Designing a helical minibinder against a Triticinae MSP domain-containing protein

The site on this MSP domain-containing protein from Triticinae poses a mixed chemical problem: methionine, leucine and isoleucine side chains lie among exposed backbone groups and charges of both signs. A binder has to cover the nonpolar surface without stranding the polar groups around it. All structures and outcomes here come from a prediction model, and no binding has been measured.

Target sequence: MEVPNLFMQISAYPWELLEFDLLELNFPFEINKKIPCSLQLTNVTDDYVAFDIEMMGILRYCIEPEKRVVPPRSKCNVMVTLQPHERVPHAMVCKDELFILRCAAVSEGLTAEDISEDMLNKKSGKEEADKVTLKVVILPITVD

Starting binder, 64 residues in two helices: SAIERRIDELVEILGALRRRIAALLREFQRLGGRASPELERAIDEAIREHRRYEKEYWEAEAQL

Each step alters the parent, meaning the best binder so far.

Step 1. F to R at position 28, with R to S at position 34, comes out far behind in the prediction. Binder F28 lies against target D130 and K131, whereas arginine forms a salt bridge with D130 and gives up that packing. The change at loop position 34 removes only a glancing contact with target K122. Losing the ring is a plausible cause, though neither substitution is tested alone.

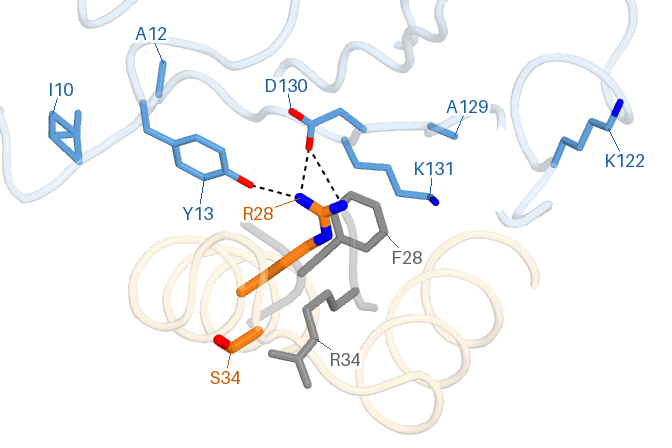
F to R at position 28 and R to S at position 34 with target K122, D130 and K131, showing old side chains in gray, new in orange and target residues in blue. In every panel, a dashed line is a polar contact in that particular model; the description keeps to bonds found in a majority of the models.

Step 2. E to D at position 40 leaves the prediction about level. Glutamate rests against target K122 and K131; the shorter aspartate hydrogen-bonds to the K122 backbone and pairs with the K131 charge. Elsewhere, binder E61 loses its salt bridge to target R87. Either acid seems to suit these lysines, and the parent stays.

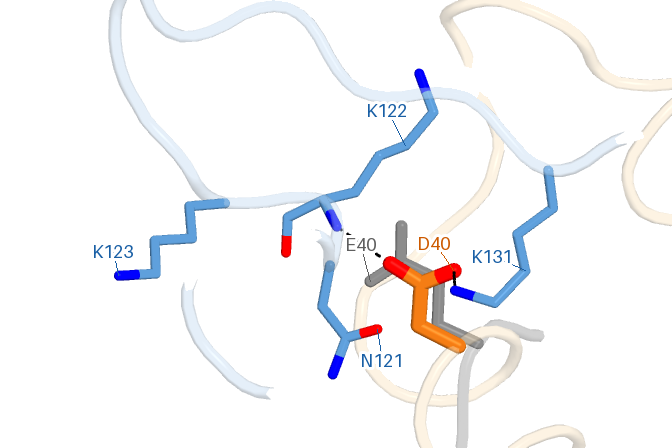
E to D at position 40, with target N121, K122 and K131.

Step 3. E to Q at position 54 comes out ahead in the prediction. The binder's glutamate only grazes target M56 and G57, while glutamine hydrogen-bonds to the G57 backbone. An amide can donate to a backbone carbonyl and a carboxylate cannot, which probably explains the gain. This design becomes the parent.

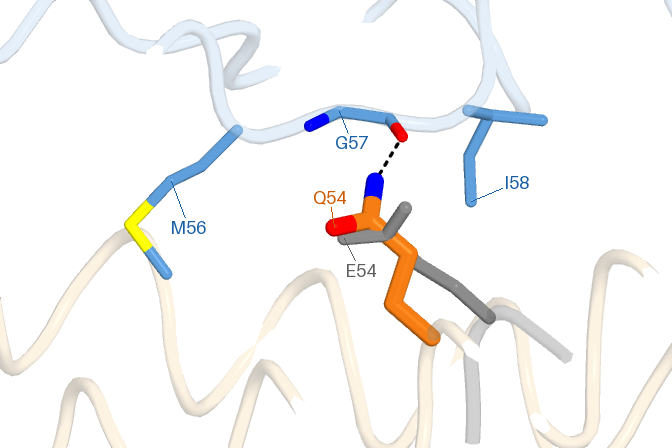
E to Q at position 54, with target M56, G57 and I58.

Step 4. With I to S at position 47, the prediction hardly moves. Packing against target M56 and I100 gives way to a hydrogen bond with target R102, and the trade appears even. The parent keeps isoleucine.

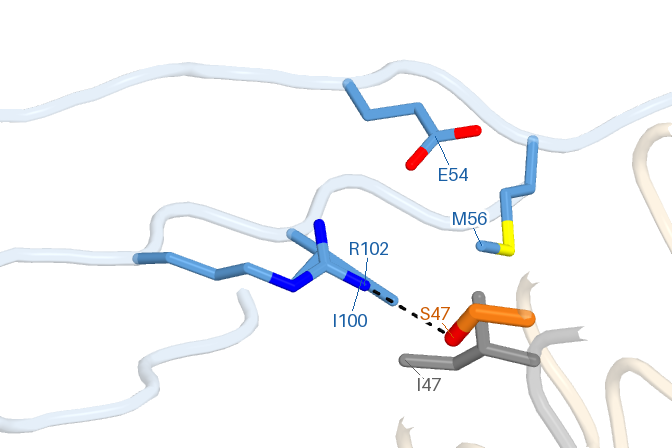
I to S at position 47, with target M56, I100 and R102.

Step 5. Y to I at position 57 falls behind the parent. Both side chains pack against target I58, and isoleucine also reaches target A91, so the contacts do not explain the loss well. The broad ring may simply cover I58 better.

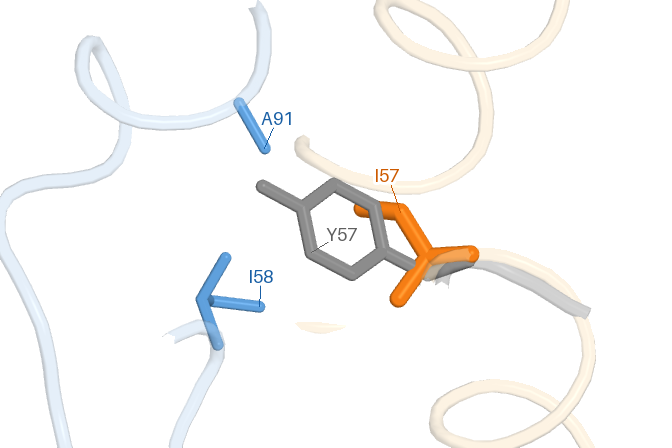
Y to I at position 57, with target I58 and A91 and the old binder overlaid on the new pose.

Step 6. V to S at position 11, with R to P at position 19, moves ahead in the prediction. Serine retains little of valine's contact with target V93, and proline stays against target D96 without arginine's salt bridge. Elsewhere, binder Q54 and W58 gain hydrogen bonds to the backbone of target M55 and I58, respectively. Proline usually strains a helix, so a small change in seating may be involved, but the credit cannot be divided. Both substitutions carry forward.

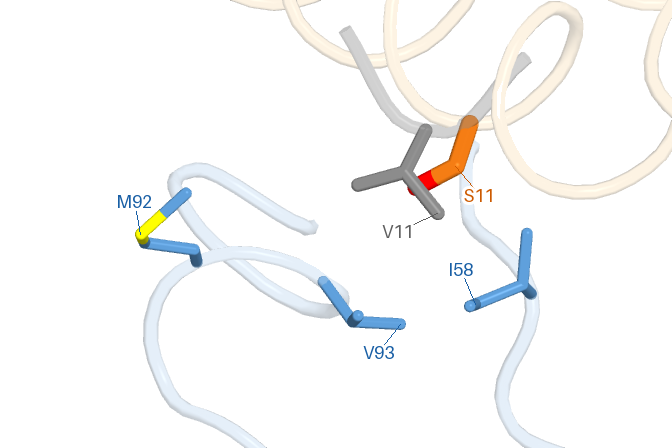
V to S at position 11, with target I58, M92 and V93.

Step 7. The prediction puts Q to M at position 54 behind the parent. Methionine packs against target G57 and I58, but cannot reproduce glutamine's hydrogen bonds to the backbone of target M55 and G57. Together with step 3, this suggests that the spot needs a neutral polar group.

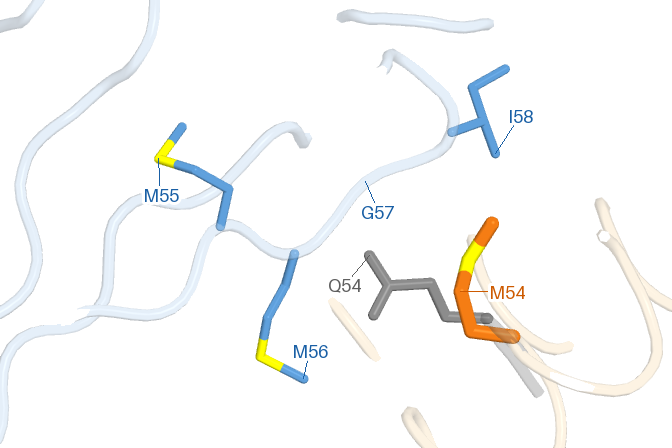
Q to M at position 54, with target M55, G57 and I58.

Step 8. Q to N at position 29, with R to H at position 51, lands far behind. Neither amide at 29 makes much contact with the target. Binder R51 forms salt bridges with target E54 and E117, close to the like charge of target R102; histidine instead hydrogen-bonds to that E54 and packs against it and M56. The lost bridges may matter, but the contacts do not single out a cause.

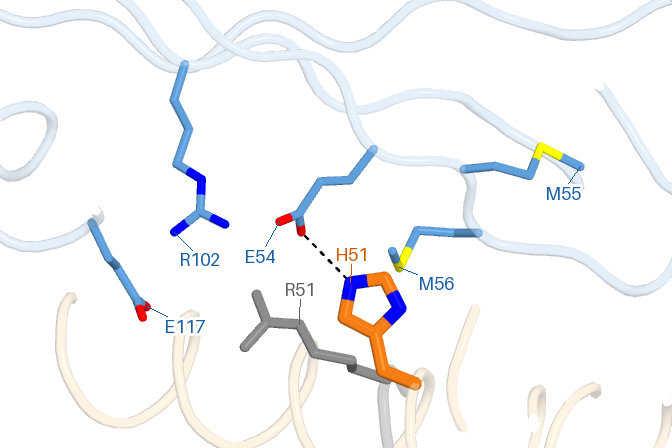
R to H at position 51, with target E54, M56, R102 and E117.

Step 9. F to Y at position 28, with R to V at position 51, comes out ahead in the prediction. The binder's ring, previously against target K131, now covers D130 too, and tyrosine adds hydrogen bonds to target K122 and the A129 backbone. Valine only brushes target E54 and M56, so the salt bridges of binder R51 are dispensable here and are unlikely to explain step 8 alone. The new hydroxyl and the removal of a positive charge near target R102 could each contribute. The pair enters the parent.

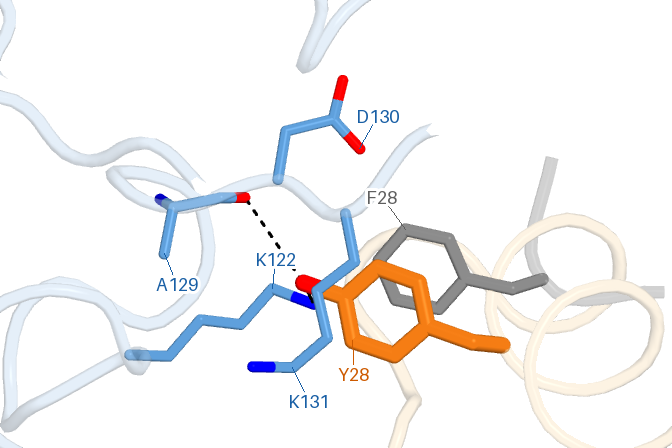
F to Y at position 28, with target K122, A129, D130 and K131.

Step 10. A to P at position 22 and Q to P at position 29 together drop far behind. In this parent, binder Q29 hydrogen-bonds to target D130 and the K131 backbone; proline makes no lasting contact. Position 22 stays at the edge of target L98. Although proline was accepted at 19, adding more may distort the first helix, and binder L25 does lose its packing with target I100.

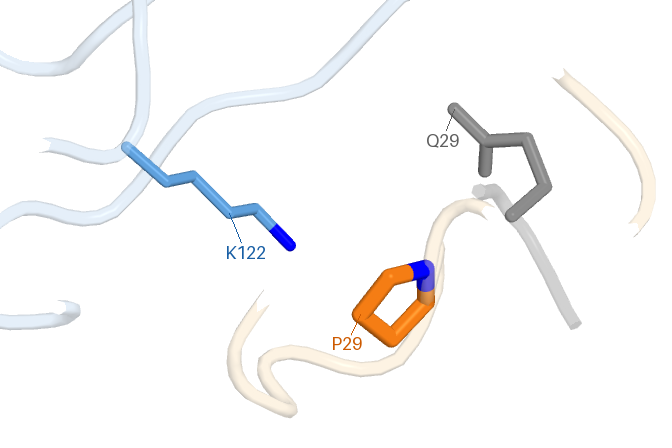
Q to P at position 29, with target K122 and the old binder overlaid on the new pose.

Step 11. L to Y at position 25 comes out far behind in the prediction. Tyrosine keeps leucine's contacts with target I100, K131 and T133 and adds V132, but on the other helix binder E40 loses its contact with target N121 and its bond to the K122 backbone. The ring is probably too bulky to let both helices settle.

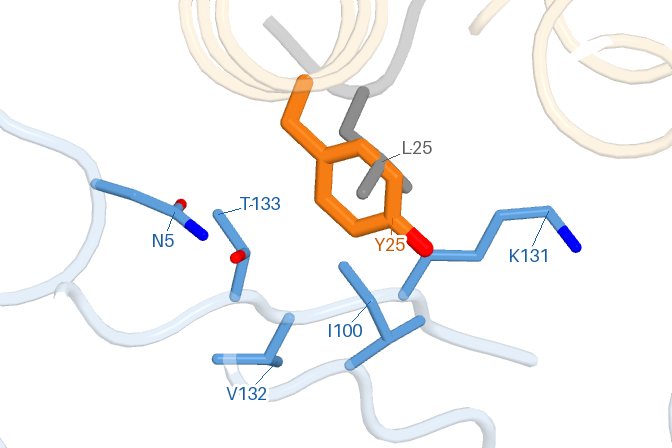
L to Y at position 25, with target I100, K131, V132 and T133.

Step 12. Y to W at position 28, with Q to S at position 54, trails the parent by a wide margin. The model cannot place this binder reliably, so its contacts are unknown. Tryptophan lacks the hydroxyl suited to target K122 and A129, and serine may be too short to reach the backbone of target M55 and G57. Either could be responsible.

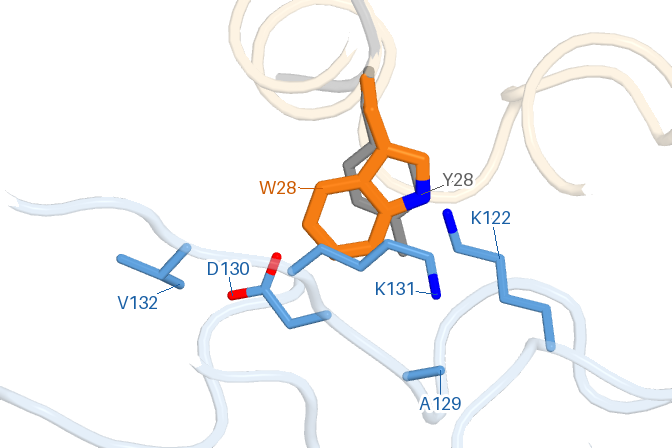
Y to W at position 28, with target K122, A129 and K131 and the variant overlaid on the earlier design's pose.

Step 13. R to H at position 18, with I to V at position 47, finishes behind. Histidine keeps the hydrogen bond to the target D96 backbone but not arginine's packing across target M56 and G57. Valine meets target E54 and M56, leaving I100 and R102. Since serine was tolerated at 47 in an earlier parent, the lost reach at 18 is the likelier cause.

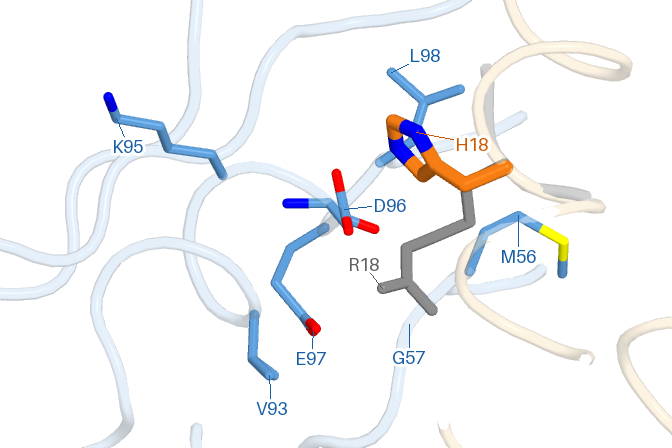
R to H at position 18, with target M56, G57 and D96.

Step 14. For I to W at position 21 with A to G at position 22, the prediction is far behind the parent. Tryptophan meets target M56 and L98 as isoleucine does, and glycine loses a faint contact with L98. The binder shifts, with its R18 leaving target M56 and G57. Extra bulk, a helix loosened by glycine, or both may be at work.

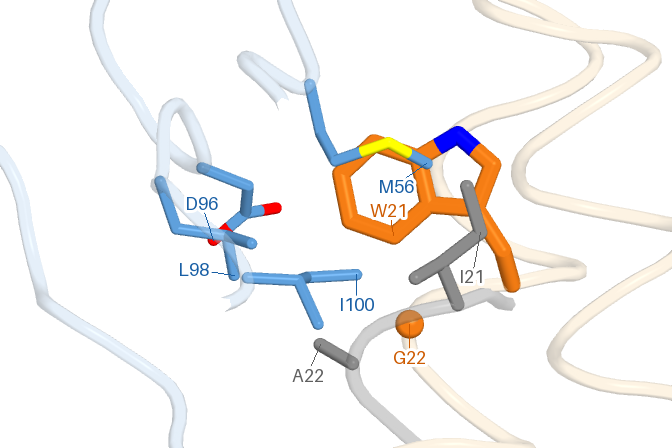
I to W at position 21 and A to G at position 22, with target M56, L98 and I100.

Step 15. Q to E at position 29, with H to N at position 50, also ends up far behind. Glutamate loses the hydrogen bonds to target D130 and K131, perhaps repelled by D130, and binder Y28 loses its bond to the target A129 backbone. Asparagine keeps histidine's contact with target M56 but not G57. The two effects cannot be separated.

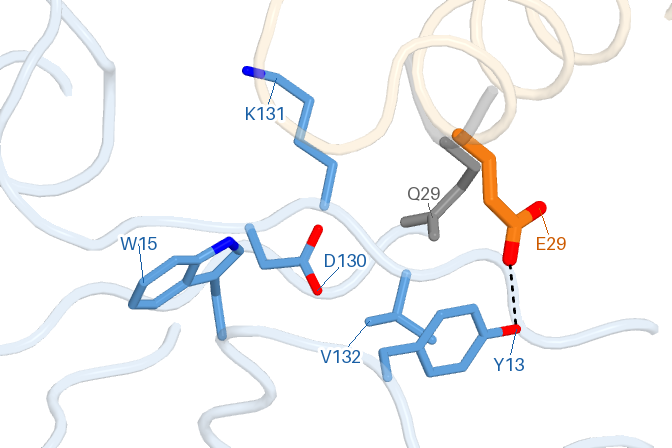
Q to E at position 29, with target D130, K131 and V132.

Step 16. Q to R at position 29 comes out about even with the parent. Arginine exchanges the bonds to target D130 and K131 for packing and a hydrogen bond with target Y13. Glutamine stays, but its bonds are apparently replaceable, so their loss need not explain steps 10 and 15.

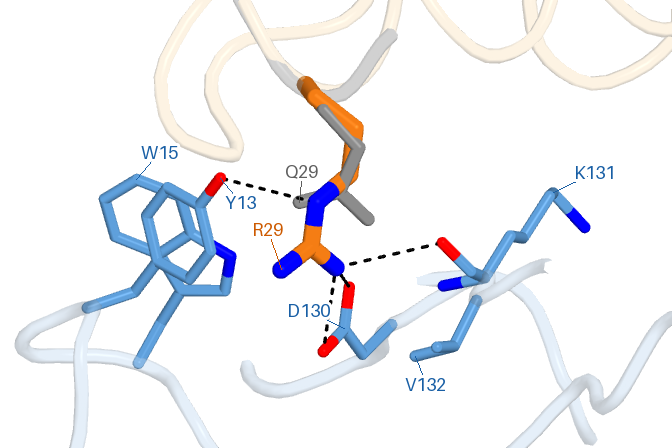
Q to R at position 29, with target Y13, D130 and K131.

Step 17. W to Q at position 58 makes no clear difference to the prediction. The hydrogen bond to the target I58 backbone goes, while packing against target R60 and the bond to it from the binder's backbone remain. The indole seems to add little, though the parent retains it.

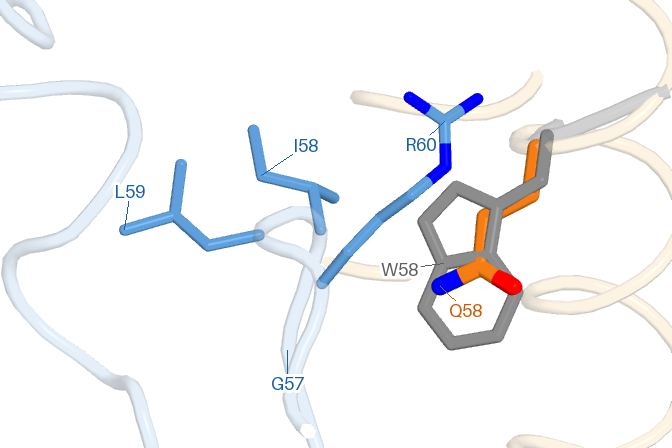
W to Q at position 58, with target I58 and R60.

Step 18. D to E at position 44 comes out far behind in the prediction. Despite lying near target E117, the binder's aspartate forms salt bridges with target R102 and K131 and a hydrogen bond with N121. Glutamate only rests against N121, and the pose shifts. One extra methylene probably carries the charge out of register with its partners.

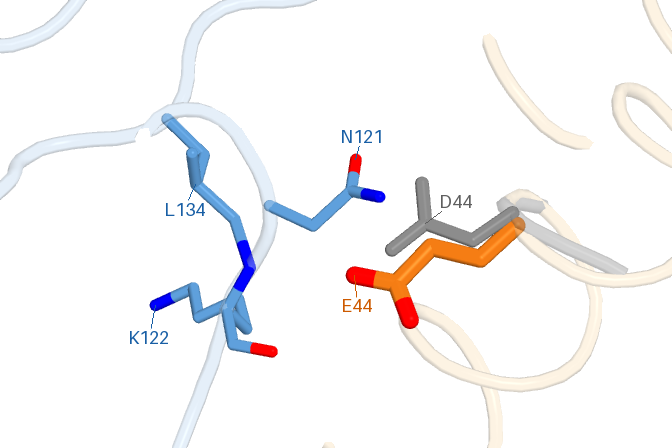
D to E at position 44, with target N121 and K122 and the old binder overlaid on the new pose.

The best design is the one from step 9, carrying S11, P19, Y28, V51 and Q54. It comes out far ahead of the start in the prediction, with a confidently modelled interface.

Final binder: SAIERRIDELSEILGALRPRIAALLREYQRLGGRASPELERAIDEAIREHVRYQKEYWEAEAQL

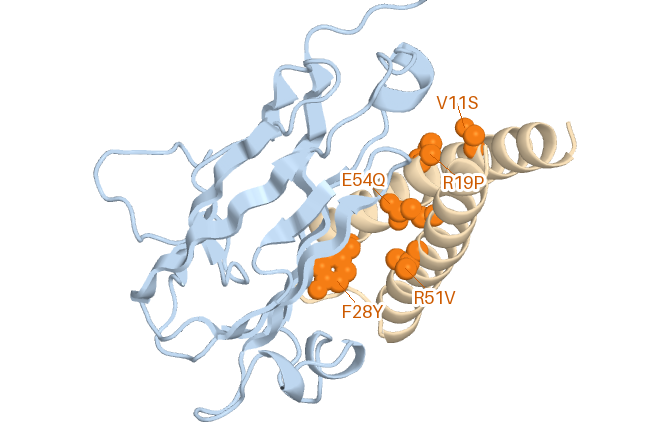
The final complex, with the target in pale blue, the binder in pale orange and side chains that differ from the start as orange spheres.

Against this target, the predictions favor medium aliphatic side chains at binder positions 21 and 25, covering target M56, L98 and I100, with a long arginine at 18 lying across M56 and G57. Around that core they favor polar groups of the right reach: glutamine at 54 for the backbone of target M55 and G57, aspartate at 44 for target R102 and K131, and tyrosine at 28 for target K122 and A129, although that tyrosine is never tested alone. Tyrosine at 57 is preferred to isoleucine against target I58.

There is room for variation at binder positions 29, 40, 47 and 58, where arginine, aspartate, serine and glutamine, respectively, come out level. The clearest things to avoid are tyrosine at 25, a longer acid at 44, and an acidic or nonpolar side chain at 54. On evidence from paired substitutions only, the predictions also discourage tryptophan at 21 or 28, arginine at 28, glutamate at 29, and helix-breaking residues at 22 or 29.